Designing a minibinder against the antitoxin SocA-like Panacea domain-containing protein

The target is the antitoxin SocA-like Panacea domain-containing protein from Lactobacillaceae.

Target sequence: MTMFDAKQIANWFLAKHKAMMIEDDAIDPMTQMKLHKLLYYAQGVYLAVSDDRLFSNDILHWDHGPVVEEVFQEYKGRKSIDDDITEHQLSDFRTVNSDEMVNSVLEAVYDKYAEYSGSQLRNMTHSERPWMETKHNEVIPVELIRDYFKSEVVE

Starting binder sequence: RRTAAAPGLTEAQNQELEQYEEDQRAKPSPFERFRQLLEANAEEIGYEKAAEFLDFLQRFEDSR

Predicted starting complex, target first:
């Protein structure tokens, strides 16, 4: 099983979302809030179906829900990520897609959650044990994420 | 060929993303593809563990 850097998975979501925007003018640009929630759900789903982490980075409890700090720093100060995809981001998209199991998980996570706004996703995470049981600015334990997702995906 | 400013995608990049989505639409749903991958690799994963993963996948799909 391949373990990625969270920035690679973020680049996958950004490229996927841009592809969807090309096909439908009504789709708004990715927001940083939504990106972080997609990362959280991707990690949780992958933990539940493989017992391995999708990415090595920690997920933190912040006021607006789970956040990956390294990705936050990449987009610091940005609410909307409307930039066109760079060649590096597209390279990451291809690399991630070369793993069929990872591609299937990411497509399933996007399909299930991308229809929600970032605020809706934040509110959902606020009612889930991983966020609720972790203190502000502390790491959400991987085992807590895994156990929650294995027992209840949508609580 | 259109030369995009820094914010614009090249025509090749646009075509690549469009082709990706067209290919995805021709495939079974992500849930079905993942189910197929788990089943195809069940011996390597271990049948008991693969069954646990399939059970999660079913619950994940049903929670939509």
């Amino acid at each position: 099983m391949t373990m990625f850097d969270a920035k690679q998975i973020a680049n996958w979501f950004l490229a996927k979302h841009k592809a969807m925007m090309i096909e439908d003018d009504a789709i708004d640009p990715m927001t940083q809030m939504k990106l972080h929630k997609l990362l959280y759900y991707a990690q949780g789903v992958y933990l539940a179906v493989s017992d391995d982490r999708l990415f090595s980075n920690d997920i933190l409890h912040w006021d607006h829900g789970p956040v990956v700090e390294e990705v936050f720093q990449e987009y610091k100060g940005r609410k909307s990520i409307d930039d066109d995809i760079t060649e590096h981001q597209l390279s990451d998209f291809r690399t991630v897609n070369s793993d069929e199991m990872v591609n299937s998980v990411l497509e399933a996570v996007y399909d299930k959650y991308a229809e929600y706004s970032g605020s809706q996703l934040r509110n959902m995470t606020h009612s889930e044990r991983p966020w609720m049981e972790t203190k502000h600015n502390e790491v959400i334990p991987v085992e807590l994420i895994r156990d929650y997702f294995k027992s209840e995906v949508v609580e | 060929r259109r030369t995009a400013a820094a914010p614009g995608l090249t025509e090749a990049q646009n075509q690549e993303l469009e082709q990706y989505e067209e290919d995805q639409r021709a495939k079974p749903s992500p849930f079905e593809r993942f189910r197929q991958l788990l089943e195809a690799n069940a011996e390597e994963i271990g049948y008991e563990k693969a069954a646990e993963f399939l059970d999660f996948l079913q619950r994940f799909e049903d929670s939509r």

Every structure and binding outcome here comes from computation rather than measurement.

Trial 1. The N14R, E21V form of the binder is predicted to grip the target more tightly than the start. In binder helix 1, Glu21 forms a salt bridge with target Lys16 but lies near the target's Glu23 and Glu107. Valine gives up the bridge and the like-charge encounters while staying against target Ala19 and Glu23. Binder Arg14 rests on target Ile22, which asparagine only grazes. Either change could explain the gain, and both enter the running best.

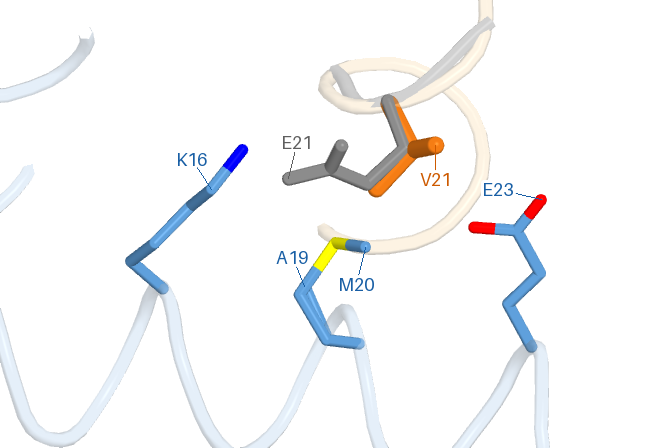
E21V beside target Lys16, Ala19 and Glu23, with the old side chain gray, the new one orange and target residues blue. The close-ups each come from a single predicted structure, whose polar contacts are dashed; the discussion ignores those that don't recur across predictions.

Trial 2. With P7K, F34N and F60Y, predicted affinity stays near that of the running best, which is kept. In binder helix 2, Asn34 trades contact with target Val49 and Met101 for hydrogen bonds to Ser104 and the Val105 backbone, perhaps an even exchange. In helix 3, Tyr60 leaves target Ala108 and Val109 but reaches Val153. Binder loop position 7 remains peripheral.

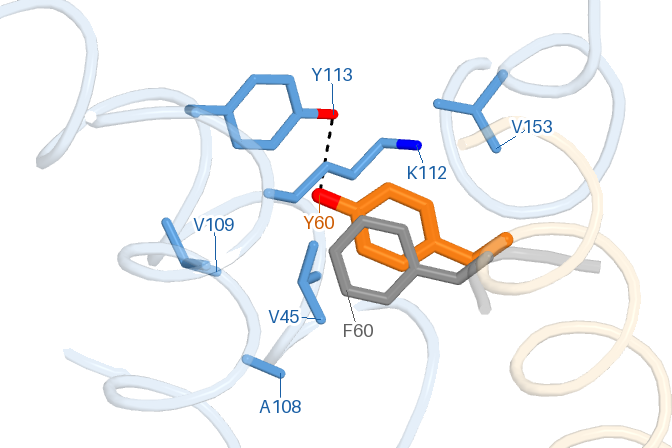
F60Y among target Val45, Ala108, Val109, Lys112, Tyr113 and Val153.

Trial 3. With L9H, E18F and F60W, the modelled grip is about the same, so the running best stands. Binder His9 loses leucine's contacts with target Lys18, Asp84 and Ile85, and position 18 shifts from target Ile22 to Glu23. Binder Trp60 keeps phenylalanine's partners and adds hydrogen bonds to target Lys112 and Tyr113, suggesting room for a larger ring.

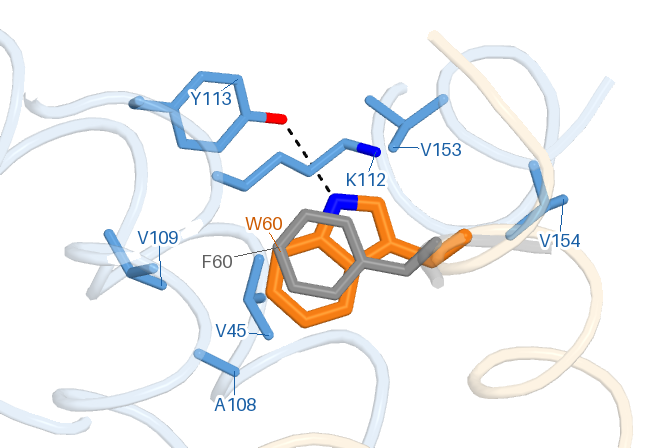
F60W among target Val45, Ala108, Val109, Lys112 and Tyr113.

Trial 4. Together, L17M and F53K are predicted to weaken binding and are set aside. In binder helix 1, Met17 reaches target Ala15 but lets go of Ile22, Leu90 and Phe93. In helix 3, Lys53 forms a salt bridge with target Asp51 while binder Lys49 loses its own. Reduced hydrophobic packing at either position may be the cost.

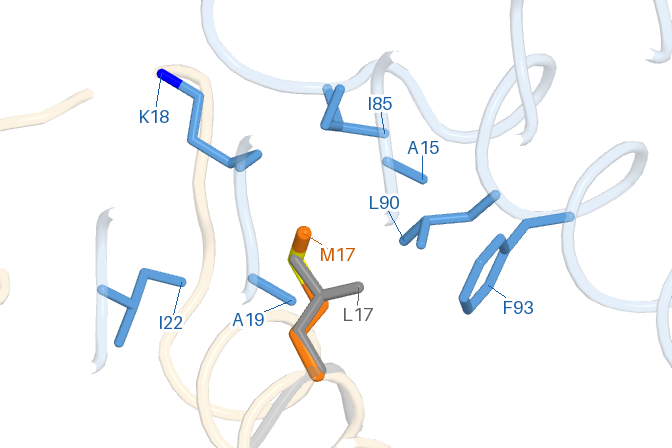
L17M near target Ala15, Lys18, Ala19, Ile22, Leu90 and Phe93.

Trial 5. The E16T, Q24K variant is predicted to perform far worse than the running best and is dropped. In binder helix 1, Thr16 replaces a salt bridge to target Arg94 with a hydrogen bond, and Lys24 moves from target Glu107 to Asn103. Binder Leu17, Glu18 and Tyr20 also lose some packing, so the pair may disturb how the whole helix sits.

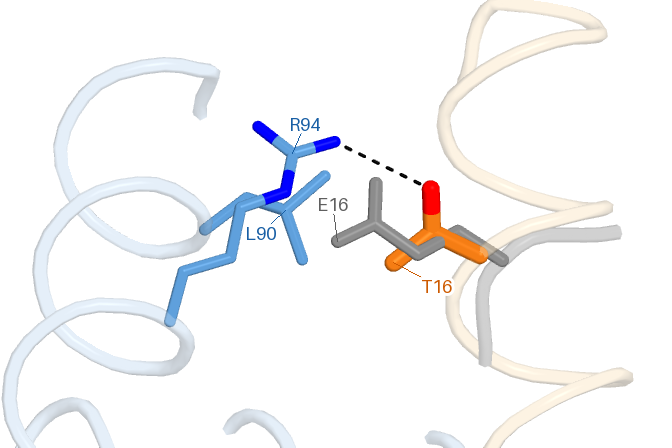
E16T beside target Leu90 and Arg94.

Trial 6. After Y20R and L38A, the binder is expected to bind far more loosely, and neither mutation is kept. Binder Tyr20 lies against target Phe93 and Asn97 and hydrogen-bonds to Asn103 and Glu107, whereas binder Leu38 merely brushes target Val49. Losing the tyrosine is thus the likelier cause, but the variant cannot be placed reliably, so its contacts are unknown.

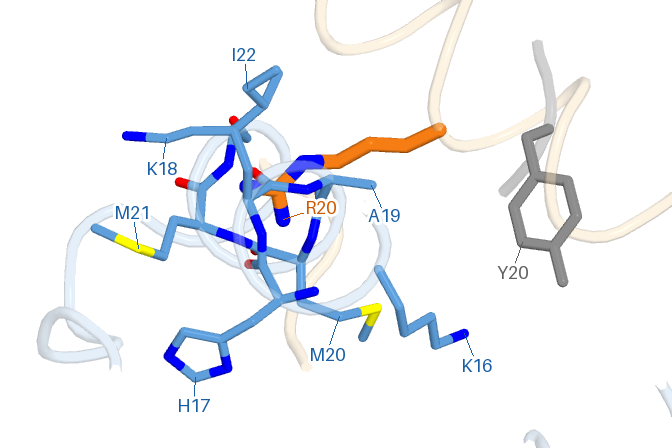
Y20R, with the variant laid onto the earlier design's pose, near target residues Lys16 through Ile22.

Trial 7. The Q13M, P30H form is predicted to hold the target less tightly and is not adopted. Binder Met13 spreads over target Ile85, Thr86, Glu87 and Leu90 but loses glutamine's hydrogen bond to Glu87. In helix 2, His30 leaves target Ser104 and Ala108 for Asp111, and binder Phe31 also loses Ala108. The new contacts apparently do not repay these losses.

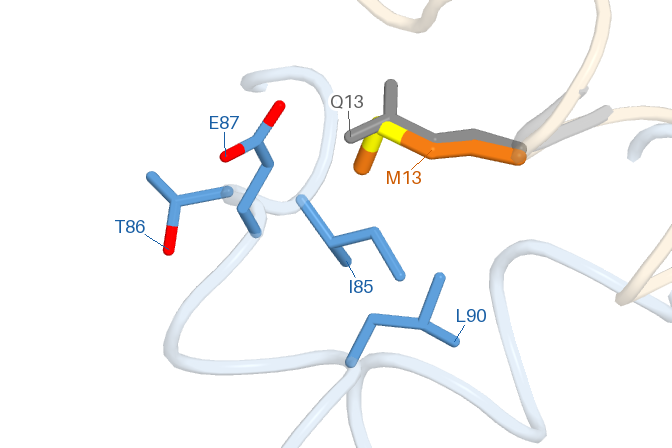
Q13M beside target Ile85, Thr86, Glu87 and Leu90.

Trial 8. P30A retains about the predicted affinity of the running best, which keeps its proline. Alanine loses target Ser104 but still covers Glu107 and Ala108. A small side chain seems sufficient here, even without proline's rigid ring.

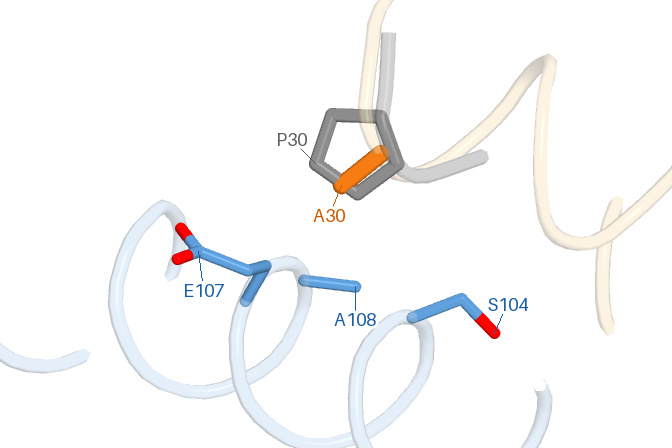
P30A beside target Ser104, Glu107 and Ala108.

Trial 9. With L17F, F56L and F60H, the computed grip is far worse, and the running best stands. Binder Phe17 remains well surrounded, but helix 3 fares differently. Leu56 loses target Val45, Ala48, Val49 and Phe149, touching Lys150 instead. Binder His60 leaves the target pocket around Val109 and Tyr113 for Val154. Vacating this hydrophobic surface plausibly explains the drop, though no mutation is isolated.

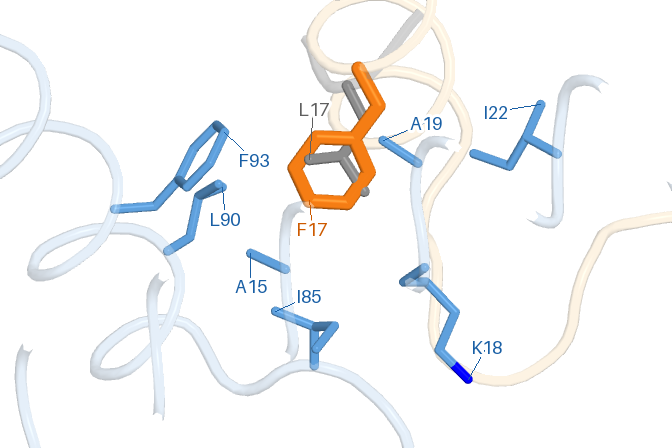
L17F among target Ala15, Ala19, Ile22, Ile85, Leu90 and Phe93.

Trial 10. F53Y is predicted to strengthen binding and joins the running best. The ring stays against the target's Val49, Ser50 and Asp51, and tyrosine adds hydrogen bonds to Asp51 and the Ser50 backbone. A ring bearing a hydroxyl plausibly suits this boundary between a hydrophobic helix surface and a polar loop.

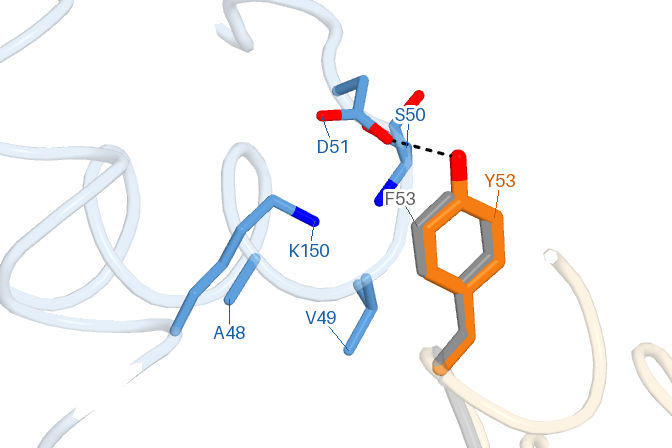
F53Y beside target Val49, Ser50 and Asp51.

Trial 11. The A6D, F34I, Y53F variant is predicted to outperform the running best and replaces it. In the binder's opening loop, Asp6 forms a salt bridge with target Lys18, although it also approaches the like-charged Asp84. Binder Ile34 loses target Val49 but keeps Met101, Ser104 and Val105, while its helix neighbors Phe31 and Leu38 gain packing. Restoring binder Phe53 removes tyrosine's hydrogen bonds and adds contact with target Ala48. This trial cannot apportion the credit.

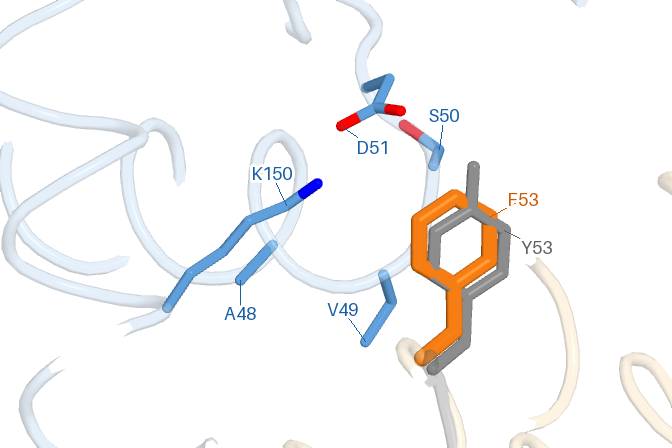
Y53F beside target Ala48, Val49, Ser50 and Asp51.

Trial 12. After L9H, the binder is expected to bind as before, and leucine stays. Histidine leaves target Lys18 to hydrogen-bond with Glu87, and binder Asp6 loses its salt bridge. The opening loop seems able to change partners at little cost.

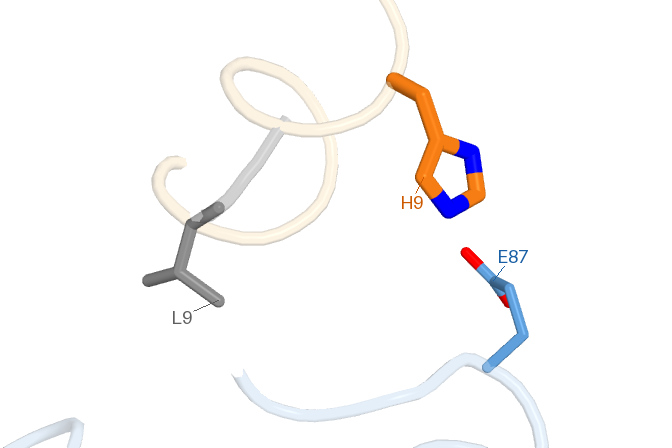
L9H beside target Glu87, with the old binder laid onto the new pose.

Trial 13. The A12S, F53Y form is predicted to grip about as tightly as the running best, which is unchanged. Binder position 12 makes no lasting contact either way. Binder Tyr53 regains its hydrogen bonds to target Ser50 and Asp51, while binder Asp6 loses its bridge. Tyrosine's earlier advantage may depend on the surrounding sequence.

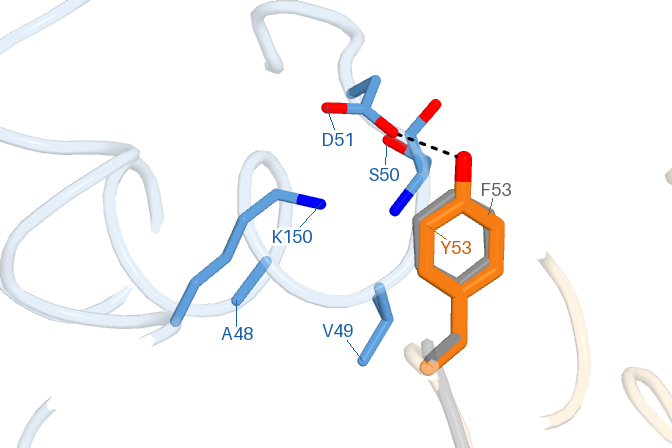
F53Y near target Ala48, Val49, Ser50 and Asp51.

Trial 14. With D6A and A51K, computed affinity holds level, and neither is carried forward. Binder Ala6 gives up both the attraction to target Lys18 and the repulsion from Asp84, while position 51 stays off the interface. Asp6 thus looks dispensable, which, together with trial 13, points indirectly to F34I as the useful mutation in trial 11.

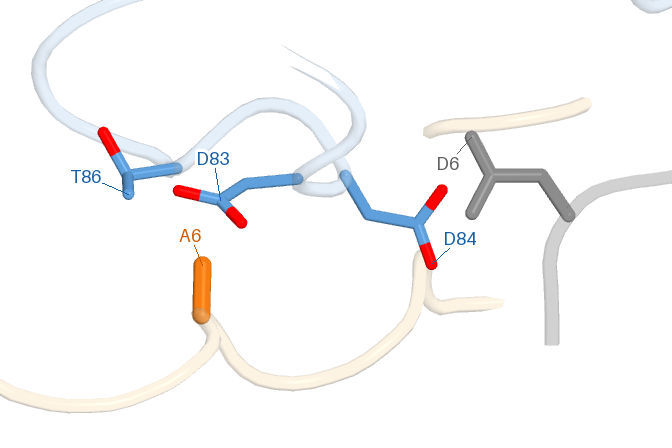
D6A near target Asp83, Asp84 and Thr86, with the old binder laid onto the new pose.

Trial 15. With E16A and F53R, the predicted grip is about the same, and the running best remains. Binder Ala16 loses the salt bridge to target Arg94, so that loss alone probably does not explain trial 5. Binder Arg53 lies along target Val49 and Ser50, hydrogen-bonds to their backbones and takes over target Asp51 from binder Lys49. A positive charge at position 53 can evidently be tolerated, shifting suspicion in trial 4 toward L17M.

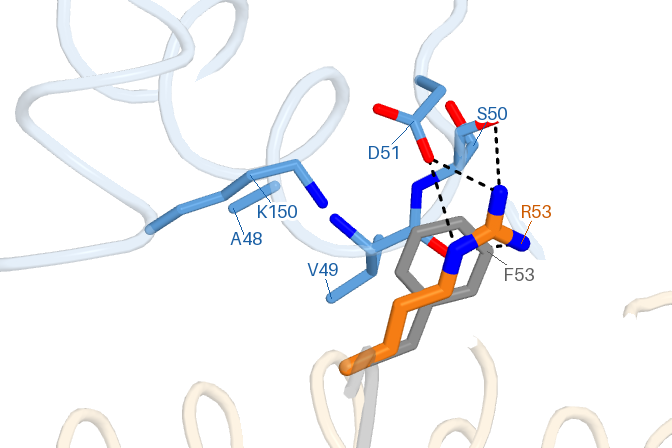
F53R near target Val49, Ser50, Asp51 and Lys150.

Trial 16. V21K with R59P is predicted to weaken binding, and both are discarded. Binder Lys21 hydrogen-bonds to the backbone of target Ala19 but leaves Glu23, and binder Leu17 loses target Lys18 and Ile22. Binder Pro59 keeps target Val153 and adds Val154, yet proline lacks the backbone amide hydrogen that helps hold a helix together. Either helix could be the source of the loss.

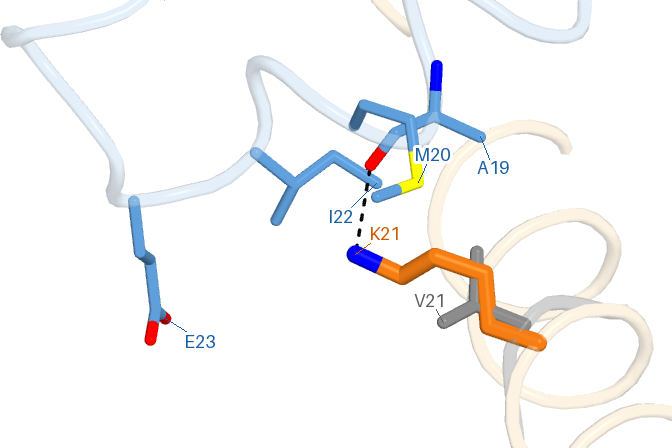
V21K beside target Ala19, Met20, Ile22 and Glu23.

Trial 17. The Q24L, A51K, F53Y variant is predicted to perform on par with the running best and does not replace it. Binder Leu24 rests on target Glu107 as glutamine does, and binder Lys51 finds no steady partner. The hydrogen bonds from Tyr53 to target Ser50 and Asp51 return, perhaps offset as binder Asp6 loses its bridge and Tyr20 loses target Asn97.

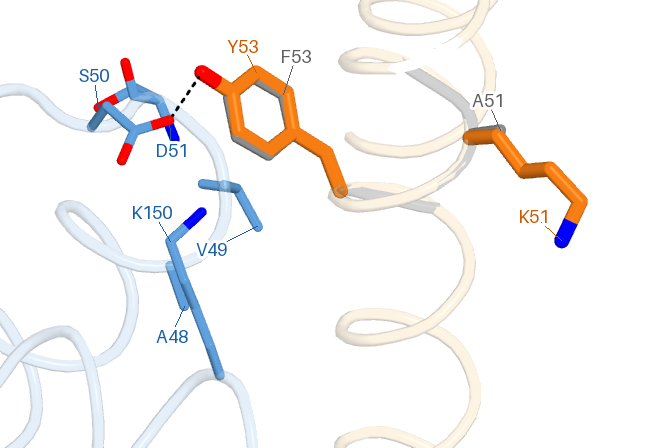
F53Y and A51K, shown with target Ala48, Val49, Ser50, Asp51 and Lys150.

Trial 18. After A5W and S63V, binding is expected to be much as before, so neither is kept. Binder Trp5, despite its size, makes no stable contact from the loop. At the end of helix 3, Val63 meets target Val154 and makes a backbone hydrogen bond to Lys112, while binder Phe60 loses target Val109. These exchanges bring no evident net benefit.

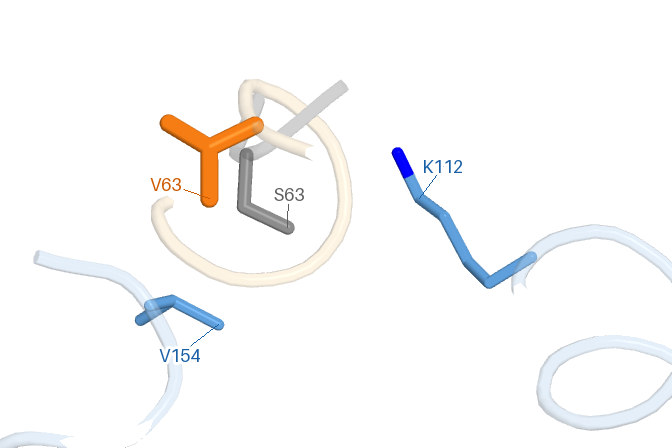
S63V beside target Lys112 and Val154.

Trial 19. The Q24E, P30A, R59K form is predicted to hold the target about as tightly, leaving the running best in place. Binder Ala30 keeps proline's partners, and Lys59 shifts from target Val153 to Val154. Binder Glu24 brings a like charge near target Glu107, and binder Tyr20, Arg33 and Phe60 lose some contact. The contacts do not explain why this costs so little.

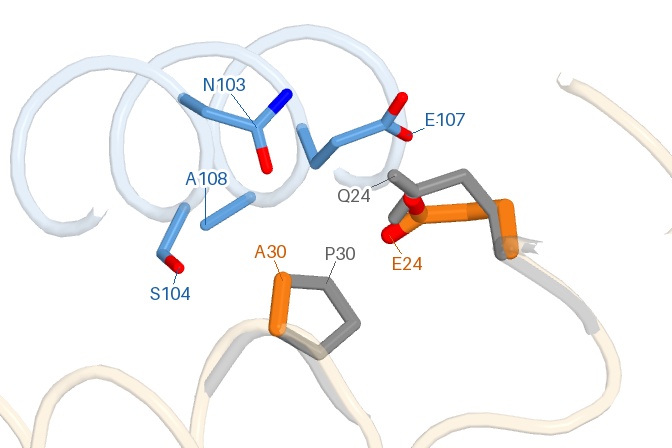
P30A and Q24E near target Asn103, Ser104, Glu107 and Ala108.

The best design overall is that of trial 11. It differs from the start by A6D, N14R, E21V and F34I, and is predicted to bind far better.

Its sequence: RRTAADPGLTEAQRQELEQYVEDQRAKPSPFERIRQLLEANAEEIGYEKAAEFLDFLQRFEDSR

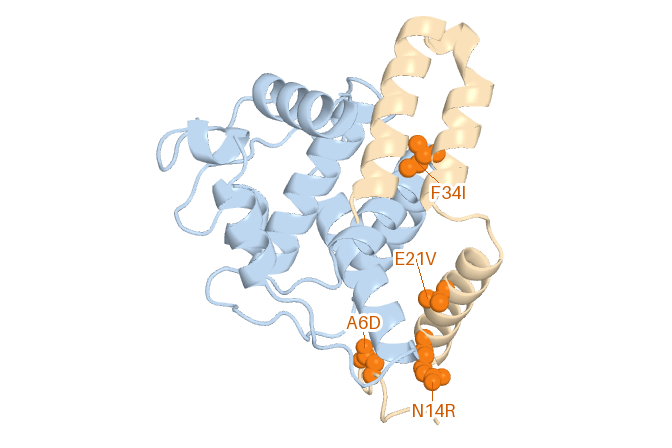
The whole final complex, with the target pale blue, the binder pale orange and side chains that differ from the start as orange spheres.

In binder helix 1, the predictions favor leucine at 17 against target Ala19, Ile22 and Phe93, and tyrosine at 20 to combine ring packing with hydrogen bonds to target Asn103 and Glu107. They also favor a small, neutral valine at 21 near target Glu23, together with arginine at 14, and a hydrogen-bonding glutamine at 13. Helix 2 does well with proline or alanine at 30 and isoleucine at 34, over target Met101 and Val105.

In helix 3, the predictions favor large aromatics on the target surface around Val45: phenylalanine at 56, and phenylalanine, tyrosine or tryptophan at 60. Position 53 accepts phenylalanine, tyrosine or arginine beside target Asp51, with tyrosine ahead in only one background. The opening loop and positions 12, 51 and 63 tolerate the changes tried.

The predictions disfavor variants that replace binder Leu17 or Tyr20, shrink positions 56 and 60 together, put lysine at 21 or 24, or place proline within helix 3. Each of these warnings comes from combined mutations, so the blame on any single residue remains an inference.